# Reviewing a nanobody design against MepB

The surface of MepB (from Bacillota) that this nanobody covers is made mostly of strands and loops. It runs from the N-terminus across aromatic and aliphatic side chains to a loop rich in aspartate and glutamate.

Target sequence: MDDKNFIRYIGDYRVHDSSIETILQNEDIIQVYLISNENEKIIVTFIDVKSMKSNRPEGMILYSISEMKEQPPFRKFIFVNWDEDNDASLEIIAKDCIFNN

Starting binder, a 117-residue VHH: DVQLVESGGGVVQPGGSLRLSCVASGYRVGLVKNGWYRQAPGKEREKVAHIGLYDKTDYADSAKGRFTISRDESKNTVYLQMNSLRPEDTAAYYCRATNHLFKVSYWGQGTLVTVSS

Predicted structure:
């Protein structure tokens, strides 16, 4: 990878080809509910959320969740659309990310 | 410097097989989405196959069952195995590497496949 801002992929293989089912926010906590291509429910929880930028994120099929460089203590997470030509998007900046299942 | 170099094209009879190679430098093929596209003269470039994370693959309807995309990380090379070739498969074939993080793509210069009797 020649991108110096990339840190790591979040989660495991089940994130690939999953879809965003719903996004729930309570104060500074965001929970993103994913459904894997084998109908497994996956929850990704973001804690101390600074911002969320989205464009039609529900229904988006993911290639990955990619962590990018951000000014500490914050971390930047991009939900990467499988279709690089589709403009659906979701970006979250938060202090922590917990991958639940 | 990112560079993709295709090879393996040529002239083949209908029903024949070819294996295309795309040798990459400047990045690791296992860390990006890789694909093959084709363009016949006077037509738009169209997707043939993709390979992504965990070696998951996707194919255009016209390629499904006949073509196989794969990669070898030790040789930093992406392959397209093309079987049961038809005249309508005649095209220039291009490999593509896509950095989804910033939606940046790199393309090879192409290799020509001609299917004719």
């Amino acid at each position: 990878m020649d991108d110096k801002n990339f840190i790591r992929y979040i989660g495991d293989y089940r994130v690939h080809d999953s879809s965003i089912e719903t996004i729930l926010q309570n104060e500074d906590i965001i929970q993103v509910y994913l459904i894997s291509n084998e109908n497994e429910k996956i929850i990704v929880t973001f804690i101390d959320v600074k911002s969320m930028k989205s464009n039609r994120p529900e229904g988006m099929i993911l290639y990955s969740i990619s962590e990018m460089k951000e000014q500490p203590p914050f971390r930047k997470f991009i939900f990467v659309n499988w279709d690089e030509d589709n403009d659906a998007s979701l970006e979250i900046i938060a202090k922590d990310c917990i991958f639940n299942n | 410097d990112v560079q993709l170099v295709e090879s393996g094209g040529g002239v083949v009879q209908p029903g024949g097989s070819l294996r295309l190679s795309c040798v990459a430098s400047g990045y690791r093929v296992g860390l990006v989405k890789n694909g093959w596209y084709r363009q016949a003269p006077g037509k738009e470039r169209e997707k043939v196959a993709h390979i992504g994370l965990y070696d998951k693959t996707d194919y255009a309807d016209s390629a499904k069952g006949r073509f196989t995309i794969s990669r070898d990380e030790s040789k930093n090379t992406v392959y397209l195995q093309m079987n049961s070739l038809r005249p309508e498969d005649t095209a220039a074939y291009y490999c593509r590497a896509t950095n989804h993080l910033f939606k940046v793509s790199y393309w090879g210069q192409g290799t020509l496949v001609t299917v004719s009797s």

All structures and outcomes here come from computed predictions of the interface, not from measurements of affinity. Residues are numbered sequentially along each chain, without an antibody scheme. Each step mutates the binder and is compared with the reference, the best design up to that point.

## Step 1: His100→Leu

His100 lies in CDR3 of the starting design, which cannot be placed reliably on the target. Engineered into the reference, His100→Leu is predicted to tighten binding, and it is carried forward. Leu100 rests against the target's Tyr63, Trp82 and Glu84. A nonpolar side chain probably suits the two aromatic rings better than the more polar imidazole does.

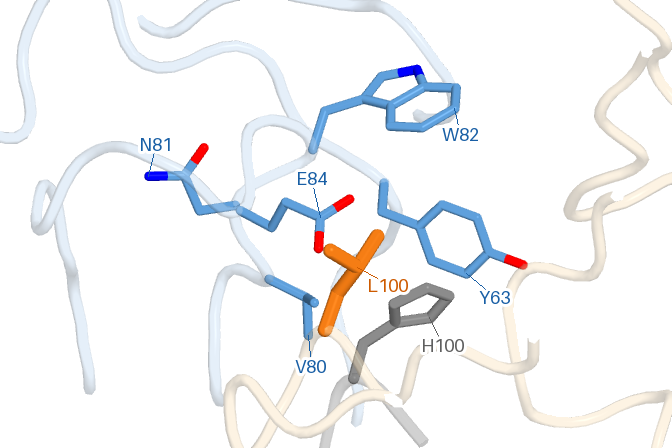
His100→Leu, with the old side chain in gray, the new one in orange and the target's Tyr63, Val80, Asn81, Trp82 and Glu84 in blue. Throughout, dashed lines are the polar contacts of just the one model drawn; the text goes by what most predictions agree on, which may be fewer bonds.

## Step 2: Gly30→Ser

Gly30 in CDR1 grazes the target's Tyr9. If the binder takes on Gly30→Ser, its engagement is expected to be preserved, and the reference stands. Serine makes the same marginal contact, apparently adding little. Elsewhere, the binder's Arg28 stops packing against target Asp3, and its Lys103 loses a hydrogen bond to the backbone of target Asp83.

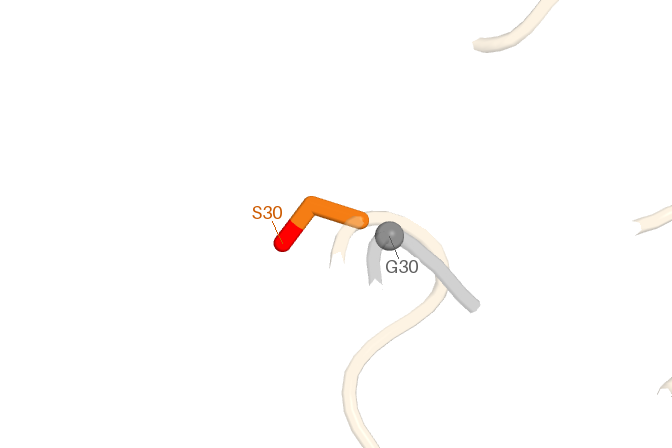
Gly30→Ser, with no target residue near enough to be drawn.

## Step 3: Gly26→Tyr and Leu100→Arg

Gly26 in CDR1 just reaches the target's Met1, while Leu100 lies against its Tyr63, Trp82 and Glu84. If Gly26→Tyr and Leu100→Arg are made, predicted binding is far poorer, and both are dropped. The binder no longer has a reliable placement. Burying a charge against the aromatic rings is a plausible cause, but the bulk added at position 26 could also be responsible.

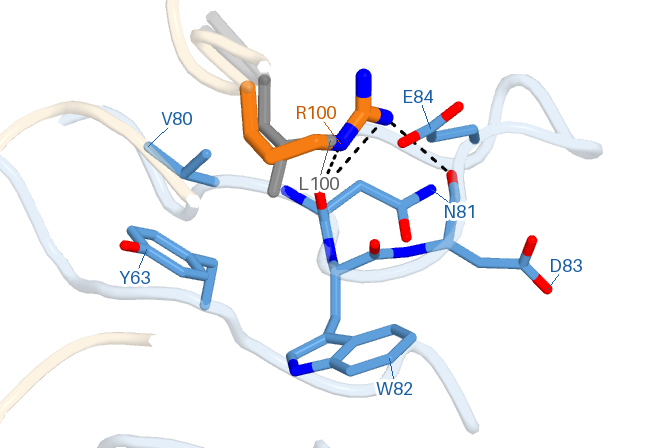
Leu100→Arg beside the target's Tyr63 and Val80 through Glu84.

## Step 4: Tyr27→Asp and Lys33→Leu

In CDR1, Tyr27 has no consistent partner, whereas Lys33 lies against the target's Tyr63 and Trp82 and forms a salt bridge with its Glu84. In the variant with Tyr27→Asp and Lys33→Leu, modelled recognition is intact, and the reference is unchanged.

Asp27 brushes target Asp3, Leu33 holds no lasting contact, and the binder shifts. Its Val29 and Val32 now meet the target's Phe6 and Tyr63, respectively, and its Asn34 hydrogen-bonds to target Glu84. Its Arg28 and Leu31 lose their packing against target Asp3, and Leu31 also leaves Phe6. The gains may offset the losses.

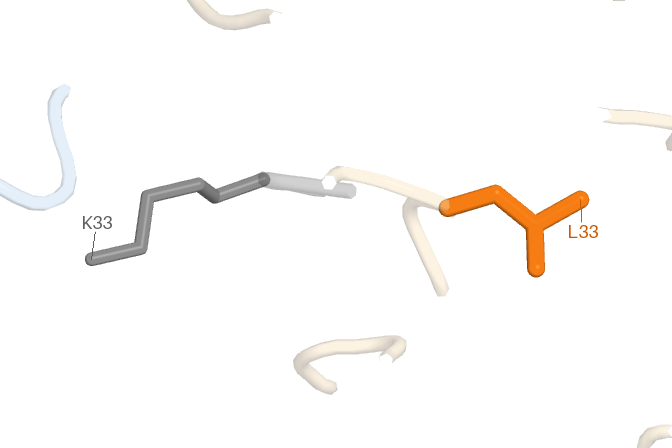
Lys33→Leu, with the old binder laid onto the new pose and no target residue close enough to draw.

## Step 5: Gly52→Tyr

Gly52 in CDR2 makes only glancing contact with the target's Tyr63. Introduced into the reference, Gly52→Tyr is predicted to tighten binding greatly, and it is kept. The new ring packs against the target's Tyr63 and Trp82, probably filling space that glycine leaves empty. This seems to outweigh losing the backbone hydrogen bond from binder Val32 to Tyr63 and the contact of binder Leu53 with target Ser64.

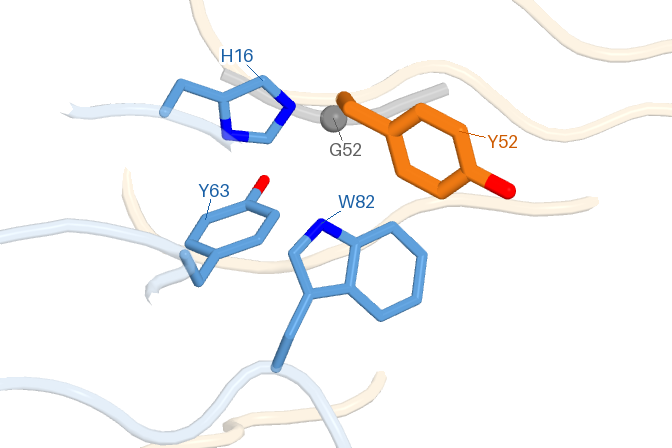
Gly52→Tyr with the target's His16, Tyr63 and Trp82.

## Step 6: Lys103→Arg

Lys103 in CDR3 donates hydrogen bonds to the target backbone at Asp83 and Asn86. If the binder takes on Lys103→Arg, its computed engagement stays about the same, so lysine remains. Arginine keeps both bonds and also reaches the backbone of target Glu84. Either cation appears to suit this acidic loop.

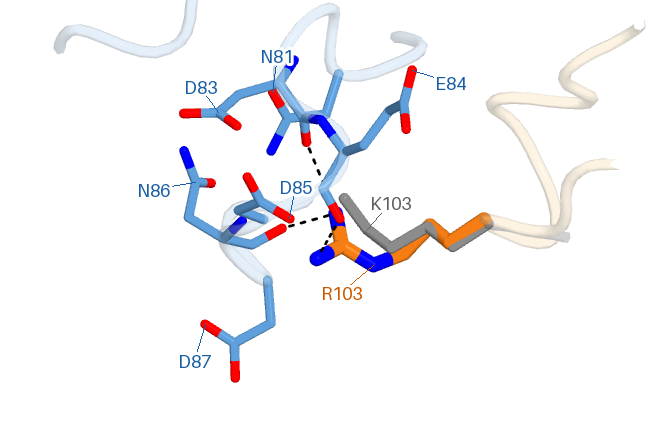
Lys103→Arg with the target's Asn81 and Asp83 through Asp87.

## Step 7: Leu31→Glu and Leu100→His

Leu31 in CDR1 sits among the target's Asp3, Phe6 and Tyr9, and Leu100 against its Tyr63, Trp82 and Glu84. If Leu31→Glu and Leu100→His are made, binding is expected to be far poorer, and neither is kept.

Glu31 brings a negative charge close to Asp3, while His100 retains leucine's partners and adds a hydrogen bond to the Trp82 backbone. Binder Leu101 gains target Val80, but the binder's Arg28, Phe102 and Lys103 lose interactions with the target's Asp3, Asp2 and Asp83, respectively. Charge repulsion and the reversal of step 1 may both contribute.

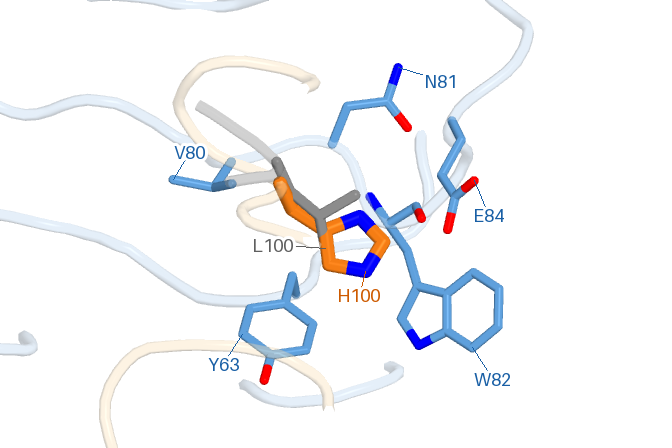
Leu100→His with the target's Tyr63, Val80, Asn81, Trp82 and Glu84.

## Step 8: Tyr27→Asp

In the current reference, Tyr27 of CDR1 leans on the target's Met1. In the Tyr27→Asp variant, predicted recognition is far poorer, so tyrosine stays. Asp27 lies against the target's Asp3 and Lys4. Binder Arg28 loses its backbone hydrogen bonding with Asp3 and binder Leu31 leaves target Tyr9, though the binder's Phe102 and Lys103 gain packing against Met1 and target Glu84.

A disturbed CDR1 is the likely cost. The same mutation is tolerated in step 4, alongside Leu33 and Gly52 in a shifted pose, so its effect seems to depend on context.

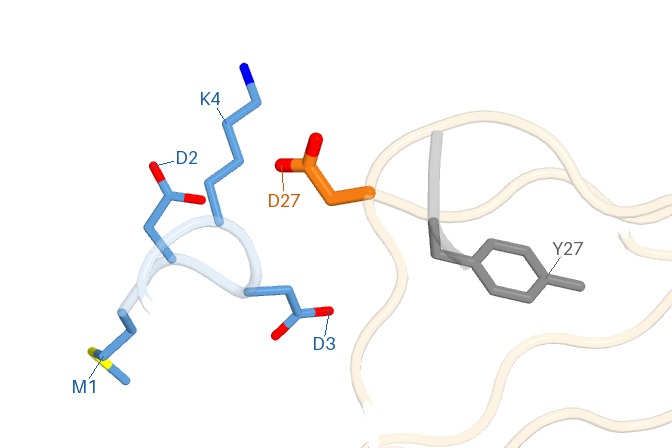
Tyr27→Asp with the target's Met1, Asp2, Asp3 and Lys4.

## Step 9: Tyr106→Trp

Tyr106 in CDR3 also rests against the target's Met1. Built into the reference, Tyr106→Trp is predicted to preserve binding, and it is not adopted. The larger ring only skims Met1, which suggests that this packing contributes little.

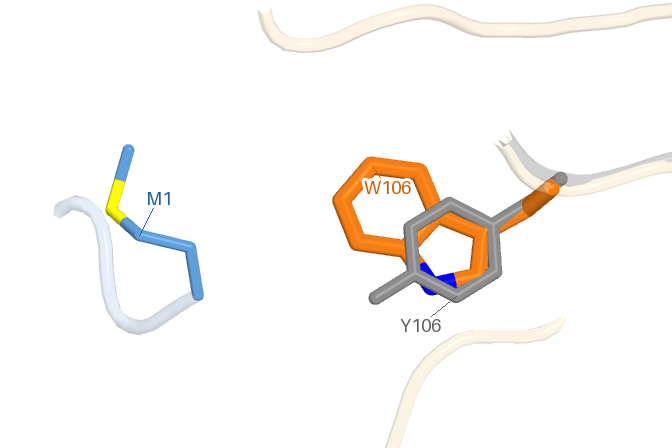
Tyr106→Trp beside the target's Met1.

## Step 10: Tyr54→Asp and Ser105→Asp

Tyr54 in CDR2 covers the target's Asp12, Tyr13 and His16, and Ser105 in CDR3 lightly contacts its Glu84. If the binder takes on Tyr54→Asp and Ser105→Asp, its engagement is expected to be severely impaired, and the pair is discarded.

Asp54 keeps only a faint contact with Tyr13, and Asp105 sits near the like charge of Glu84, although binder Tyr52 gains His16. Lost packing and repulsion from an acidic surface are both plausible causes, and this step cannot separate them.

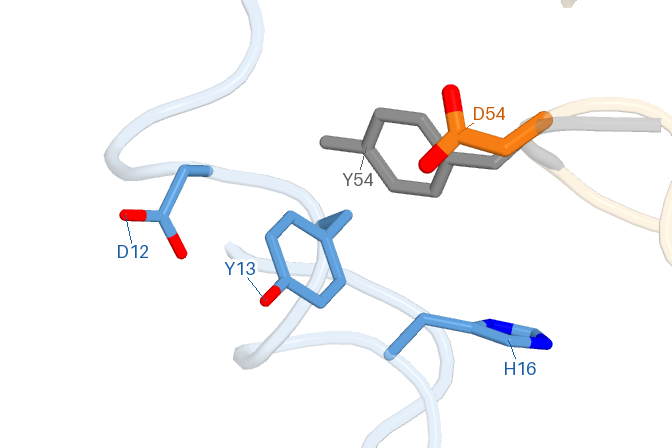
Tyr54→Asp with the target's Asp12, Tyr13 and His16.

## Step 11: Thr98→Ala and Phe102→Tyr

In CDR3, Thr98 packs against the target's Glu84 and Phe102 against its Asp2. If Thr98→Ala and Phe102→Tyr are made, computed binding is better, and both enter the reference. Ala98 now only grazes Glu84, and Tyr102 makes light contact with the target's Asp2 and Met68. These sparser contacts do not explain the gain.

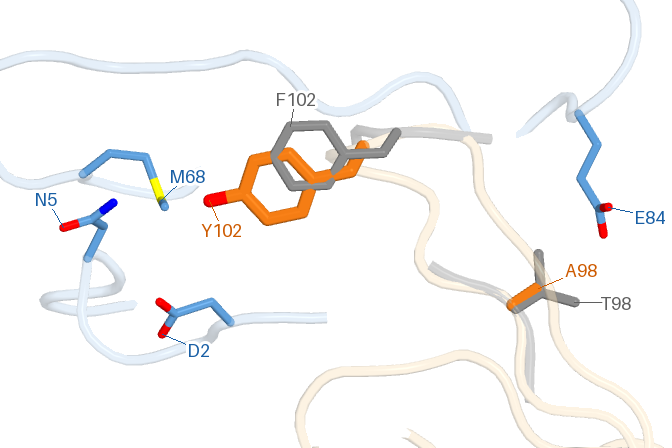
Thr98→Ala and Phe102→Tyr with the target's Asp2, Asn5, Met68 and Glu84.

## Step 12: Tyr102→Phe

Tyr102→Phe removes the hydroxyl from the ring that brushes the target's Asp2 and Met68, leaving binder Ala98 in place. In this variant, modelled recognition is intact, and the reference keeps tyrosine. Phe102 settles against target Met1. Since the two rings perform alike, Thr98→Ala is the likelier source of the gain in step 11.

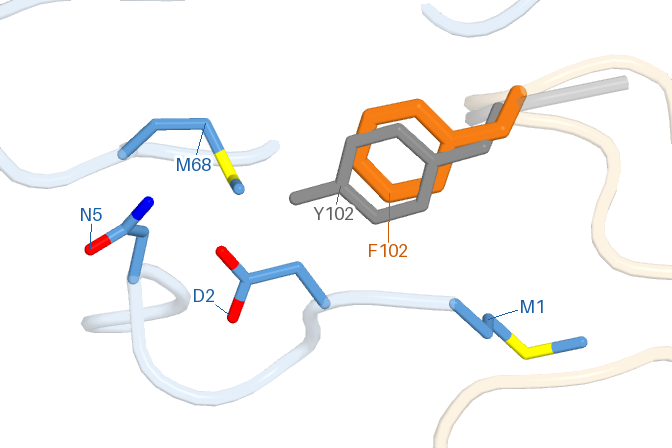
Tyr102→Phe with the target's Met1, Asp2, Asn5 and Met68.

## Step 13: Tyr54→Ile and Leu100→Met

Tyr54 spans the target's Asp12, Tyr13 and His16, and Leu100 meets its Tyr63, Trp82 and Glu84. Engineered into the reference, Tyr54→Ile and Leu100→Met are predicted to loosen binding, and both are set aside.

Met100 keeps leucine's partners, but Ile54 holds only Tyr13. The binder's Leu53 gains target Ser64 and its Lys56 hydrogen-bonds to His16, while its Arg28 loses packing against target Asp3. Reduced coverage at position 54 may be the cost, though neither mutation is tested alone.

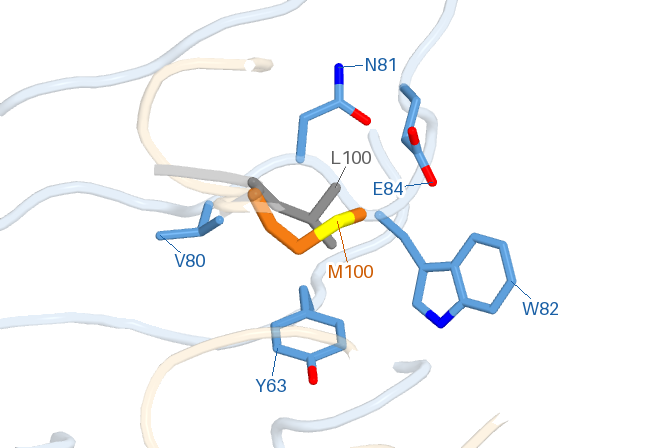
Leu100→Met with the target's Tyr63, Val80, Asn81, Trp82 and Glu84.

## Step 14: Tyr106→Lys

The binder's Tyr106 still lies against the target's Met1. If the binder takes on Tyr106→Lys, its engagement is expected to be preserved, and the reference stands. Lysine scarcely reaches Met1. Together with the tryptophan result, this points to a tolerant position at the edge of the interface.

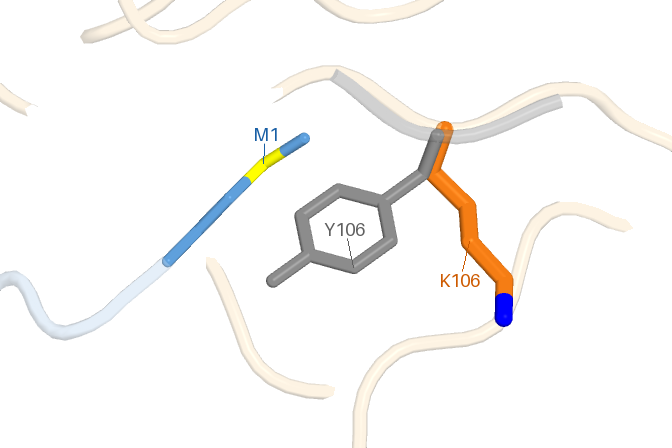
Tyr106→Lys beside the target's Met1.

## Step 15: Arg28→Tyr

Arg28 in CDR1 holds the target's Asp3 through a salt bridge, packing and a backbone hydrogen bond. If Arg28→Tyr is made, predicted binding is poorer, so arginine is retained. Tyr28 has only marginal contact with Asp3, and binder Tyr54 loses target Asp12. A neutral ring presumably cannot replace the charge pairing that secures this loop.

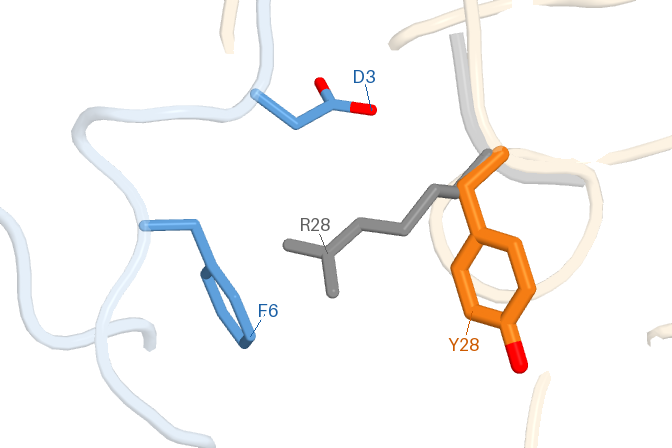
Arg28→Tyr with the target's Asp3 and Phe6.

## Step 16: Tyr54→Ser

Tyr54→Ser puts a small polar side chain where the CDR2 ring meets the target's Asp12, Tyr13 and His16. In this variant, computed recognition is poorer, and tyrosine stays. Ser54 makes no persistent contact. This single mutation suggests that the ring's breadth matters, in keeping with the aspartate and isoleucine variants.

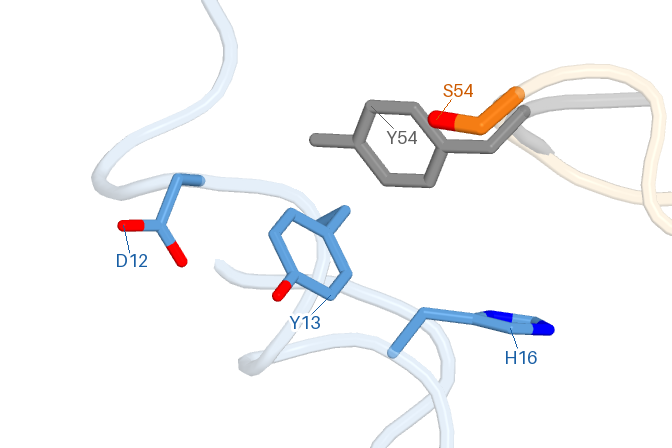
Tyr54→Ser with the target's Asp12, Tyr13 and His16.

## Step 17: Lys103→Arg and Ser105→Tyr

In CDR3, Lys103 hydrogen-bonds to the target backbone at Asp83 and Asn86, while Ser105 now has no regular partner. Added to the reference, Lys103→Arg and Ser105→Tyr are predicted to tighten binding, and both are carried forward.

Arg103 adds a bond to the backbone of target Glu84, and Tyr105 packs against that same residue. The binder's Lys33 and Leu101 also gain contact with the target's Tyr63 and Val80, respectively. Arginine alone changes little in step 6, so the gain may come from tyrosine or from the combination.

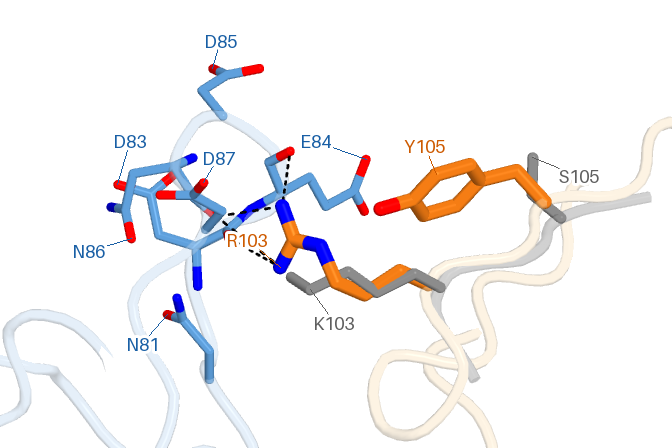
Lys103→Arg and Ser105→Tyr with the target's Asn81 and Asp83 through Asp87.

## Step 18: Leu53→Phe

Leu53 in CDR2 nestles among the target's Tyr9, His16 and Tyr63, with a backbone hydrogen bond to Tyr63. If the binder takes on Leu53→Phe, its engagement is expected to be greatly impaired, and leucine is kept. Phe53 retains these interactions and adds target Ser64, while binder Tyr54 loses His16. The larger ring may crowd its neighbour, but the contacts hardly explain so large a loss.

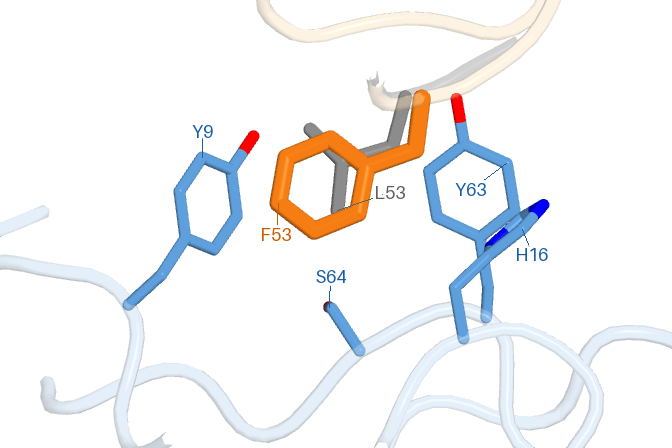
Leu53→Phe with the target's Tyr9, His16, Tyr63 and Ser64.

## The resulting design

The best design carries Gly52→Tyr, Thr98→Ala, His100→Leu, Phe102→Tyr, Lys103→Arg and Ser105→Tyr. It is predicted to bind far better than the start, and its interface is modelled with confidence.

Final sequence: DVQLVESGGGVVQPGGSLRLSCVASGYRVGLVKNGWYRQAPGKEREKVAHIYLYDKTDYADSAKGRFTISRDESKNTVYLQMNSLRPEDTAAYYCRAANLLYRVYYWGQGTLVTVSS

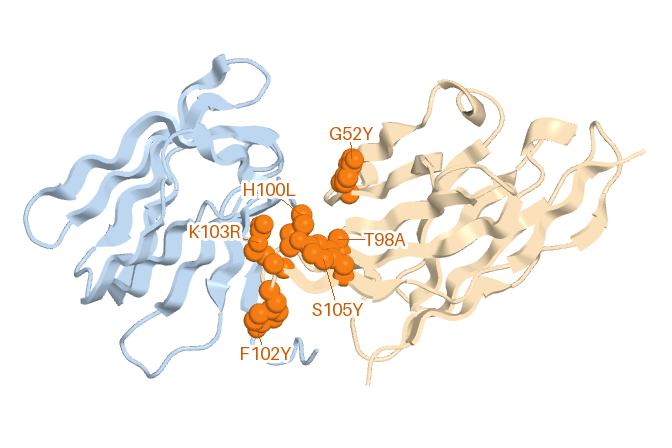
The whole final complex, with the target in pale blue, the binder in pale orange and the side chains that differ from the start as orange spheres.

## What MepB wants from a binder

The predictions favor nonpolar and aromatic cover over the target's Tyr63 and Trp82, supplied by the binder's Leu100 and Tyr52. Beside these, they prefer leucine to phenylalanine at binder position 53, and a broad ring at 54 to span the target's Asp12, Tyr13 and His16. In the final model, binder Leu31 extends the packing to target Phe6 and Tyr9, and binder Leu101 to target Met68, Ile78 and Val80.

Around this core, the models pair positive side chains with the target's acidic regions. Binder Arg28 engages target Asp3, and a cation at 103 bonds to the backbone of the acidic loop, doing best as arginine accompanied by Tyr105. The binder's Lys33 and Arg96 form salt bridges with target Glu84, and its Lys56 with target Asp17, though none of these three is tested alone. Alanine appears preferable to threonine at binder position 98, while 30, 102 and 106 tolerate the substitutions tried.

The predictions argue against shrinking the binder's Tyr54, replacing Arg28 with a neutral ring, or placing aspartate at 27 in this pose. With less certainty, because the evidence comes from paired mutations, they also disfavor acidic side chains at binder positions 31, 54 and 105 and arginine at 100.